Student: How does a binder grip a surface of strands and loops where greasy side chains lie among both acids and arginines? The target is a SnoaL-like domain-containing protein from Actinomycetes, or possibly one domain of it.

Target sequence: MATELTLTQTEEIRRLFALFSHVFDNGEVDALDQVFAADGAIELARTGSVFQGLDAIRKFNLSLGEHSPDHHTVDTVLSVDEDGTVRGRSRYLAILPDGSLHNGDYFDVLVHTEAGWRIAYRRSVPRYPLAGLH

Starting nanobody: EVQLVESGGGLVQPGGSLRLSCTASGMITKILGMGWYRQAPGNQRELAATIADDGQKNYADSVKGRFTISRDKNTVYLQMNSLKPEDTAVYYCHLRIFRGARGVAVYWGQGTQVTVSS

Modelled complex:
């Protein structure tokens, strides 16, 4: 019964988040199975949109087009719930093609598979700028 | 194996209030979030309000300050005040659960009609 993550597990998850940026931001949609669990999901909190499963996640990635933001995941805090569920809370910084900056939070649930760690669920919560009308 | 039962919809005058409730039953493992989405005729289903398992709430801009979401165990509530004709829609309960190795599952209620008419 795990009460804390090991240093190795922590580093593996941080590498997973780095891989997300490389795969997602470069549009390498065939490699998204190295980042997300097969039945994983992304939720965009602002719109309530949910992309369930790798097919939906790939289509979402493609829909952003060649002008998708670059993402940098930072300030990651990992925790383990009483039932063993592994969670991540990270800040992201997004650099848009026009050079503007946006940030927000990822609230993640992680699973360990035979092929390594995967994101099972990512809830993306934007922070700044507060007024999306600008 | 999971069922969502909504209640509390109905007909109300502009400026009135309604309280929706939705209870999840069946094989409920770990709830990641619950919420309410709505669909007016001819429109896409859109967010009204969600509440995550850590208590974080999120509202559509069109309902902020008027709607309040809350949760007690497997039941989610939506208090809708200062209702406007534009709030007329079918309101769907939404449940997201984590099933461990089986991943995340999303469930939808059958919907409850809210009609705001003068």
């Amino acid at each position: 019964m795990a009460t804390e993550l090991t240093l190795t597990q922590t580093e593996e998850i941080r590498r997973l988040f780095a891989l997300f940026s490389h795969v997602f931001d470069n549009g390498e949609v065939d490699a998204l199975d190295q980042v997300f669990a097969a039945d994983g999901a992304i939720e965009l909190a602002r719109t309530g949109s949910v992309f369930q499963g790798l097919d939906a996640i790939r289509k979402f990635n493609l829909s952003l087009g060649e002008h998708s933001p670059d993402h940098h995941t930072v300030d990651t805090v990992l925790s383990v719930d009483e039932d063993g569920t592994v969670r991540g809370r990270s800040r992201y910084l997004a650099i848009l093609p026009d050079g503007s900056l946006h940030n927000g939070d990822y609230f993640d649930v992680l699973v360990h598979t035979e092929a390594g760690w995967r994101i099972a669920y990512r809830r993306s919560v934007p922070r700044y700028p507060l007024a999306g009308l600008h | 194996e999971v069922q969502l039962v909504e209640s509390g919809g109905g007909l109300v005058q502009p400026g009135g209030s309604l309280r929706l409730s939705c209870t999840a039953s069946g094989m409920i493992t770990k709830i990641l979030g619950m919420g309410w989405y709505r669909q007016a005729p001819g429109n896409q289903r859109e967010l009204a309000a969600t509440i995550a398992d850590d208590g974080q709430k999120n509202y559509a801009d069109s309902v902020k300050g008027r709607f309040t979401i809350s949760r007690d165990k497997n039941t989610v509530y939506l208090q809708m005040n200062s209702l406007k004709p534009e709030d007329t829609a079918v309101y769907y309960c939404h449940l997201r659960i984590f099933r461990g190795a089986r991943g995340v599952a999303v469930y939808w209620g059958q919907g409850t009609q809210v009609t705001v008419s003068s």

Tutor: It has to cover the nonpolar patches without stranding charges away from water. All structures and outcomes here are computed predictions, not assay results. Every swap is in the binder, and each trial is compared with the working design, the best so far.

Student: Binder R96 pairs with target E43, V104 makes a backbone hydrogen bond to target Q52, and both touch target Y121. Binder V106 grazes that Q52. Is R96→Q/V104→E/V106→L a good or bad idea?

Tutor: Bad idea; predicted binding drops sharply, and no reliable pose emerges. Removing a positive charge and adding an acid near target E43 may be responsible, but no swap is isolated.

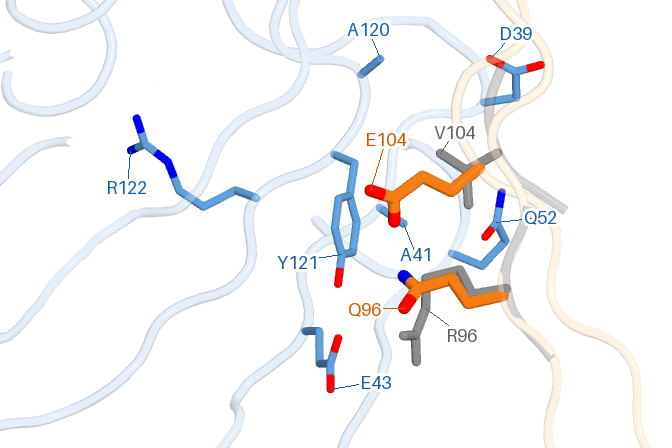
V104→E/R96→Q laid onto the earlier pose near target E43, Q52 and Y121, with old side chains gray, new ones orange and target residues blue. In every panel, a dashed line is a polar contact in that particular model; the text goes by what most predictions agree on, which may be fewer bonds.

Student: Binder L32 rests on target Y121, while binder A52 and R99 brush target R123 and D39, respectively. Does L32→F/A52→I/R99→F make it stick better?

Tutor: No, modelled binding is far worse, with no dependable placement. Extra bulk at binder positions 32 and 52 might crowd the interface.

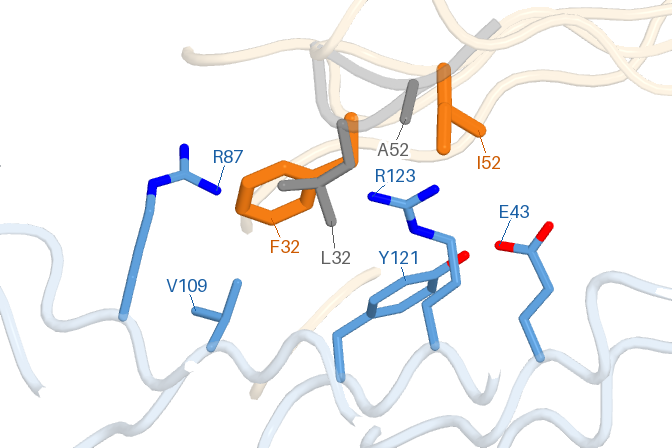
L32→F/A52→I near target V109, Y121 and R123.

Student: Binder K30 forms salt bridges with target D81 and D83, binder D53 with target R87, and binder D54 with target R123. Claim: K30→T/D53→E/D54→E binds better. Agree or disagree?

Tutor: Disagree; it is predicted to bind far worse, and its pose is uncertain. Threonine cannot replace lysine's charge, and the longer acids may misalign their own.

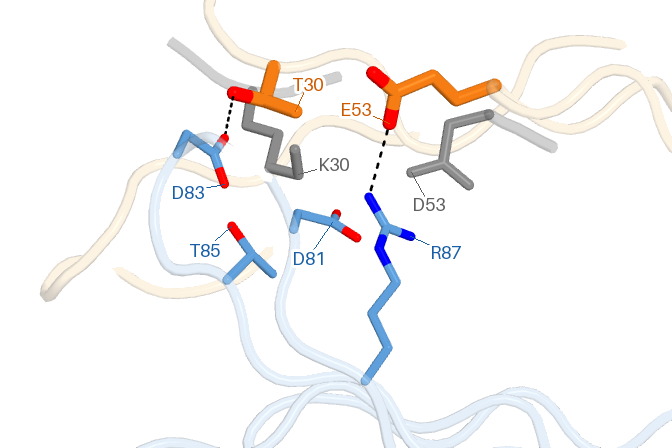
K30→T/D53→E near target D81, D83 and R87.

Student: With D53→P alone, replacing the partner of target R87, does the binder hold on as well?

Tutor: No, the computed hold is much weaker, without a convincing pose. Proline removes the charge and restricts the CDR2 backbone, and either could matter.

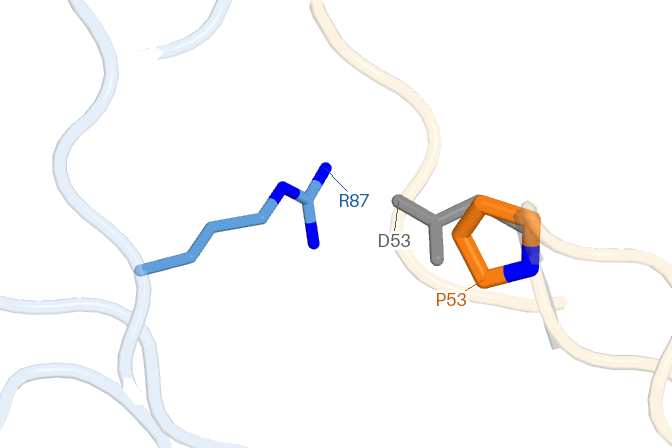
D53→P laid onto the earlier pose beside target R87.

Student: Binder V104 touches target Y121 and bonds through its backbone to target Q52. Is V104→F a good or bad idea?

Tutor: Good idea; predicted affinity rises, and this becomes the working design. The ring lies against target A41, V50, Q52 and Y121, and the backbone bond survives, though binder R96 loses touch with that tyrosine. Covering more of this largely nonpolar patch probably helps here.

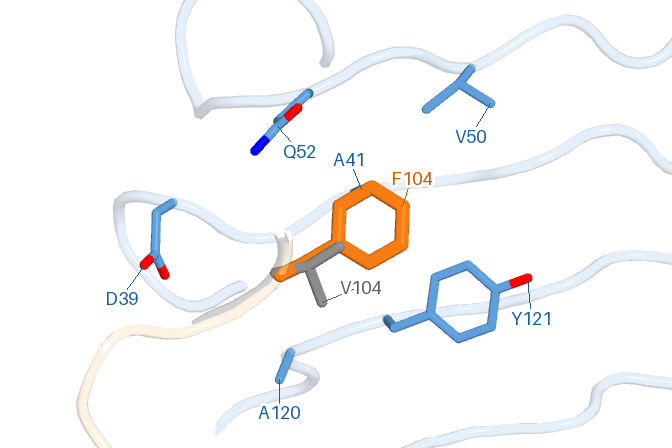
V104→F among target A41, V50, Q52 and Y121.

Student: Binder K30 and D53 retain their salt bridges, and binder R102 skims target D39. Does K30→R/D53→S/R102→K improve binding?

Tutor: No, expected binding falls steeply, leaving no trustworthy pose. Two swaps preserve charge, so losing the acid facing target R87 is a plausible but unproven cause.

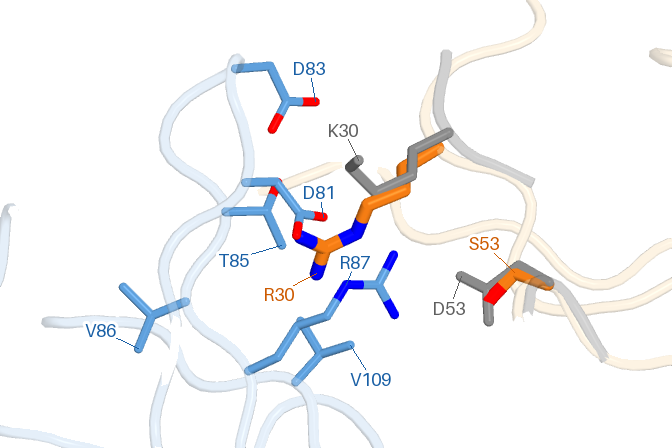
K30→R/D53→S laid onto the earlier pose near target D81, D83 and R87.

Student: Binder R96 still pairs with target E43. I propose that R96→I beats the working design. Agreed?

Tutor: No; it binds far worse in the prediction, and its contacts cannot be assigned. This particular design seems to depend on that salt bridge.

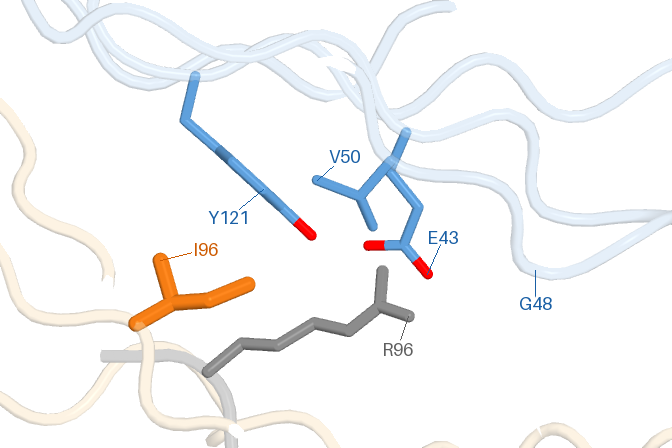
R96→I near target E43, V50 and Y121.

Student: Binder L32 now nestles against target V109 and Y121. Does L32→W hold on as well?

Tutor: No, the modelled grip is much poorer, with no clear pose. Tryptophan may be too large for the space leucine occupies in this arrangement.

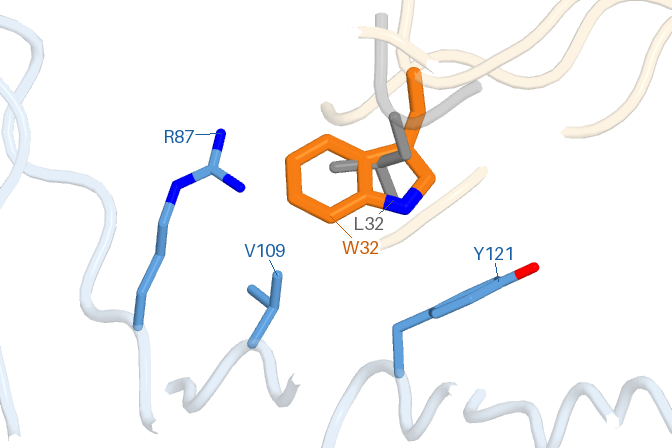
L32→W near target R87, V109 and Y121.

Student: Binder A52 leans on target R123, while binder L32 and F104 both touch target Y121. Is L32→Y/A52→R/F104→Y a good or bad idea?

Tutor: Bad idea; predicted binding drops greatly, and the placement is unreliable. Arginine could repel target R123, or the tyrosines could fit poorly.

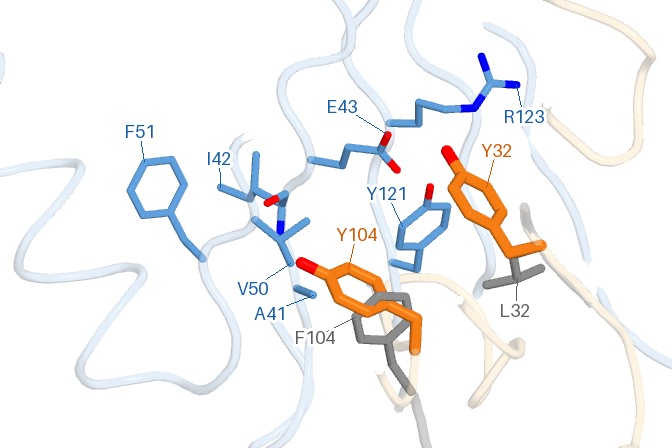
F104→Y/L32→Y laid onto the earlier pose near target A41, V50 and Y121.

Student: K30→L/L32→F/F104→Y changes the partner of target D81 and D83, plus the same two neighbours of target Y121. Does it stick better?

Tutor: No, computed binding is far worse, again without a credible pose. Lost salt bridges and added bulk are both possible causes.

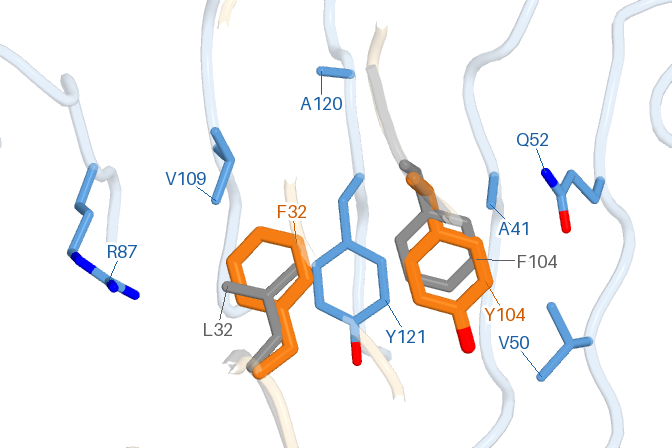
F104→Y/L32→F near target V50, V109 and Y121.

Student: L32→W/R96→V/F104→I replaces those two neighbours and the partner of target E43. Claim: it is the better binder. Agree?

Tutor: Disagree; it is expected to bind worse. In a shifted pose, all three new residues touch target Y121. The tryptophan also reaches target R87 and V109, while the isoleucine keeps target A41 but misses V50. Binder framework Y37 moves its hydrogen bond from the backbone of target G48 to that of A45. The new packing apparently fails to offset the losses, including the salt bridge.

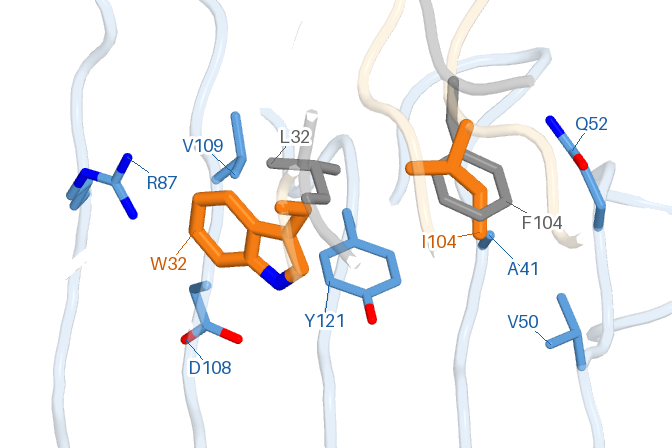
F104→I/L32→W near target A41, R87, V109 and Y121.

Student: Binder A52 touches target R123, binder D54 pairs with it, and binder N58 rests on target A45. Does A52→V/D54→M/N58→D hold on as well?

Tutor: Yes, and even better by prediction, so it becomes the working design. Binder V52 and D58 only graze target R123, binder M54 has no steady partner, and binder Q56 loses its hydrogen bond. The pose shifts, with binder Y37 bonding to target A45. These contacts do not explain the gain.

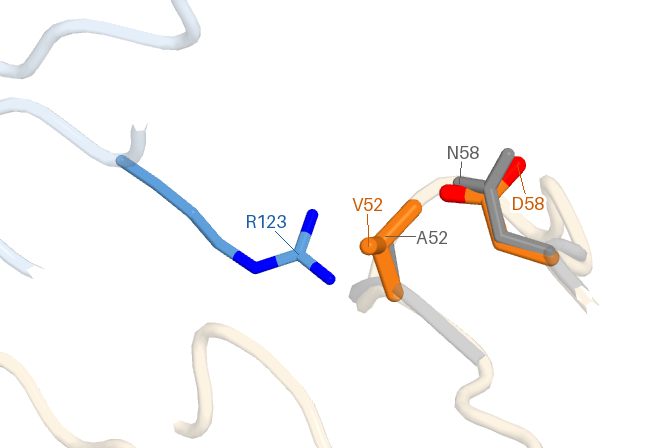
N58→D/A52→V near target R123, with the old binder laid onto the new pose.

Student: Binder R96 now touches target E43 without a salt bridge and lies against target R123, which binder D58 grazes. Binder F104 covers target A41, V50 and Y121. Is D58→N/R96→I/F104→V a good or bad idea?

Tutor: Good idea; modelled affinity rises, and all three swaps enter the working design. Binder N58 bonds to the backbone of target A45. Binder I96 and V104 meet target Y121, and the valine's backbone bonds to target D39 and Q52. The pose shifts, returning binder Y37 to its bond with target G48 and seating binder L47 on target T47 and G48.

Alone, R96→I is strongly disfavored in the earlier design, where it removes a salt bridge. Here it may instead relieve repulsion from target R123, though it cannot take sole credit.

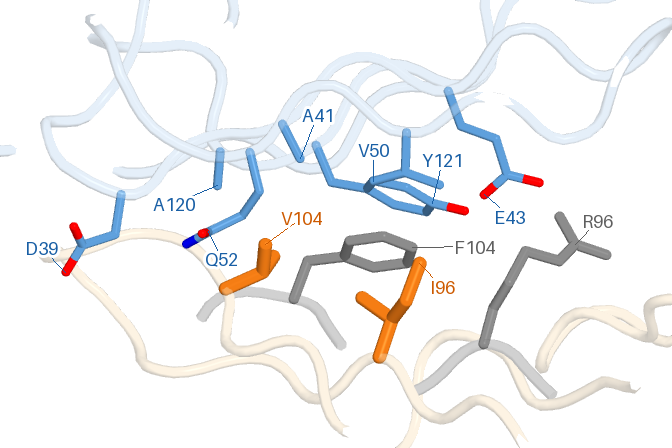
F104→V/R96→I near target D39, E43, Q52 and Y121.

Student: Binder A101 lightly brushes target A37, V111, H112 and T113. Does A101→P make it stick better?

Tutor: No, predicted binding stays roughly level, so alanine remains. Proline makes the same glancing contacts, while binder V104 slips off target Y121. Position 101 seems peripheral.

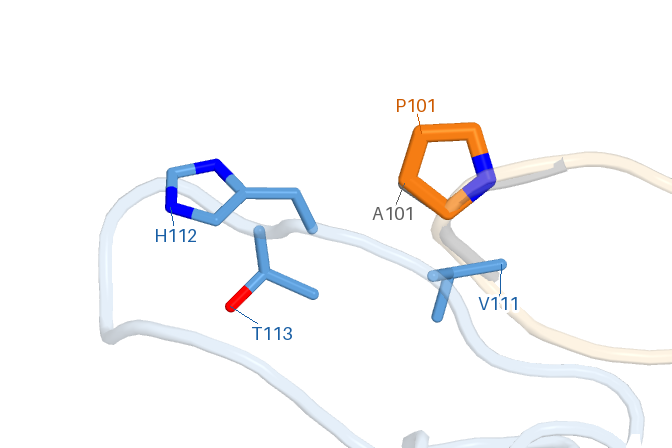
A101→P near target V111, H112 and T113.

Student: Binder I96 sits against target Y121. Claim: I96→V binds better. Agree or disagree?

Tutor: Disagree; computed binding is far worse. Valine still reaches the tyrosine, but the pose moves: binder Y37 switches to target A45, and binder L47 leaves target T47 and G48. Isoleucine's extra carbon may help seat this design.

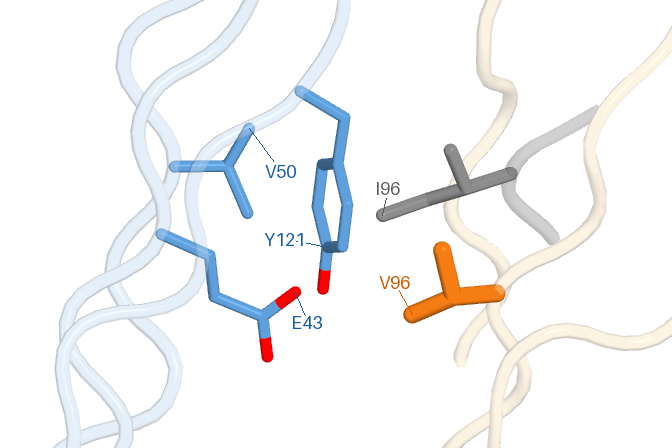
I96→V near target E43, V50 and Y121.

Student: Binder Q56 and N58 hydrogen-bond to target R123 and A45, respectively, and binder G103 skims target A37, D39, G40 and A120. Does Q56→V/N58→W/G103→V hold on as well?

Tutor: No, its predicted hold is much weaker. Binder V56 meets target R89, binder W58 meets target V125, and binder V103 grazes target D39. The framework contacts shift as in the previous trial. Nonpolar contacts probably substitute poorly for the two hydrogen bonds here.

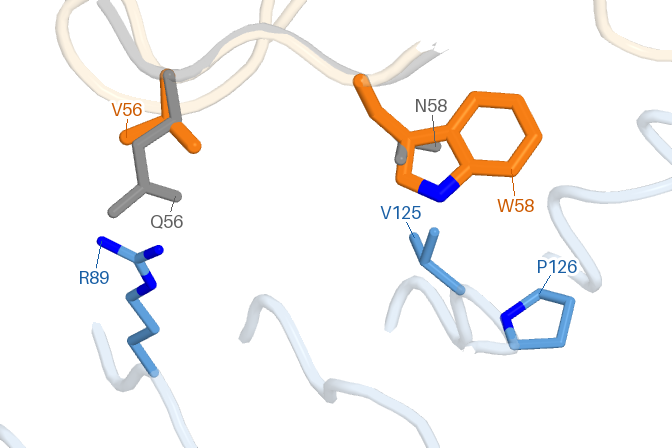
N58→W/Q56→V near target R89 and V125, with the old binder laid onto the new pose.

Student: Which design comes out best overall?

Tutor: The one carrying A52→V/D54→M/R96→I, with positions 58 and 104 back at their starting residues. It is predicted to bind far better than the start, with a confidently modelled interface where binder V52 rests on target R123 and binder M54 on target R87.

Final sequence: EVQLVESGGGLVQPGGSLRLSCTASGMITKILGMGWYRQAPGNQRELAATIVDMGQKNYADSVKGRFTISRDKNTVYLQMNSLKPEDTAVYYCHLIIFRGARGVAVYWGQGTQVTVSS

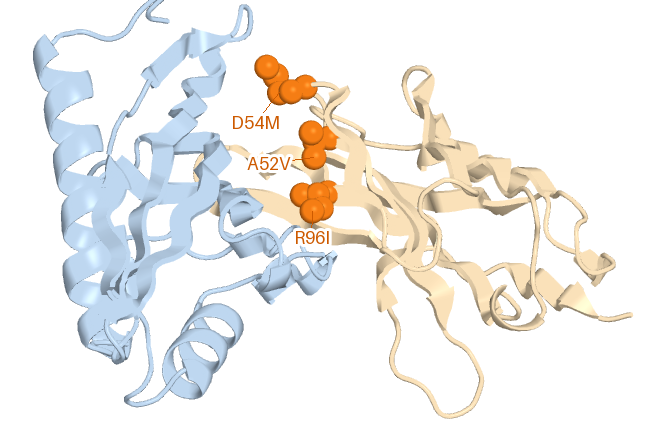
The final complex, with the target pale blue, the binder pale orange and side chains that differ from the start as orange spheres.

Student: So what does this target want from a binder?

Tutor: The predictions favor nonpolar side chains of the proper size: binder L32, I96, F98 and V104 over target V109, V111 and Y121. Beside them, they favor a lysine at binder position 30 for target D81 and D83, and an aspartate at 53 for target R87. Binder Y37, Q56 and N58 add hydrogen bonds, as does the CDR3 backbone, while binder L47 covers target T47 and G48.

They argue against aromatic rings at binder position 32, proline at 53, valine at 96 and replacing binder K30, although much of that evidence comes from combined swaps. Position 96 depends on its surroundings: arginine is favored while it pairs with target E43, and isoleucine against target Y121 appears to suit the design once that pairing is gone.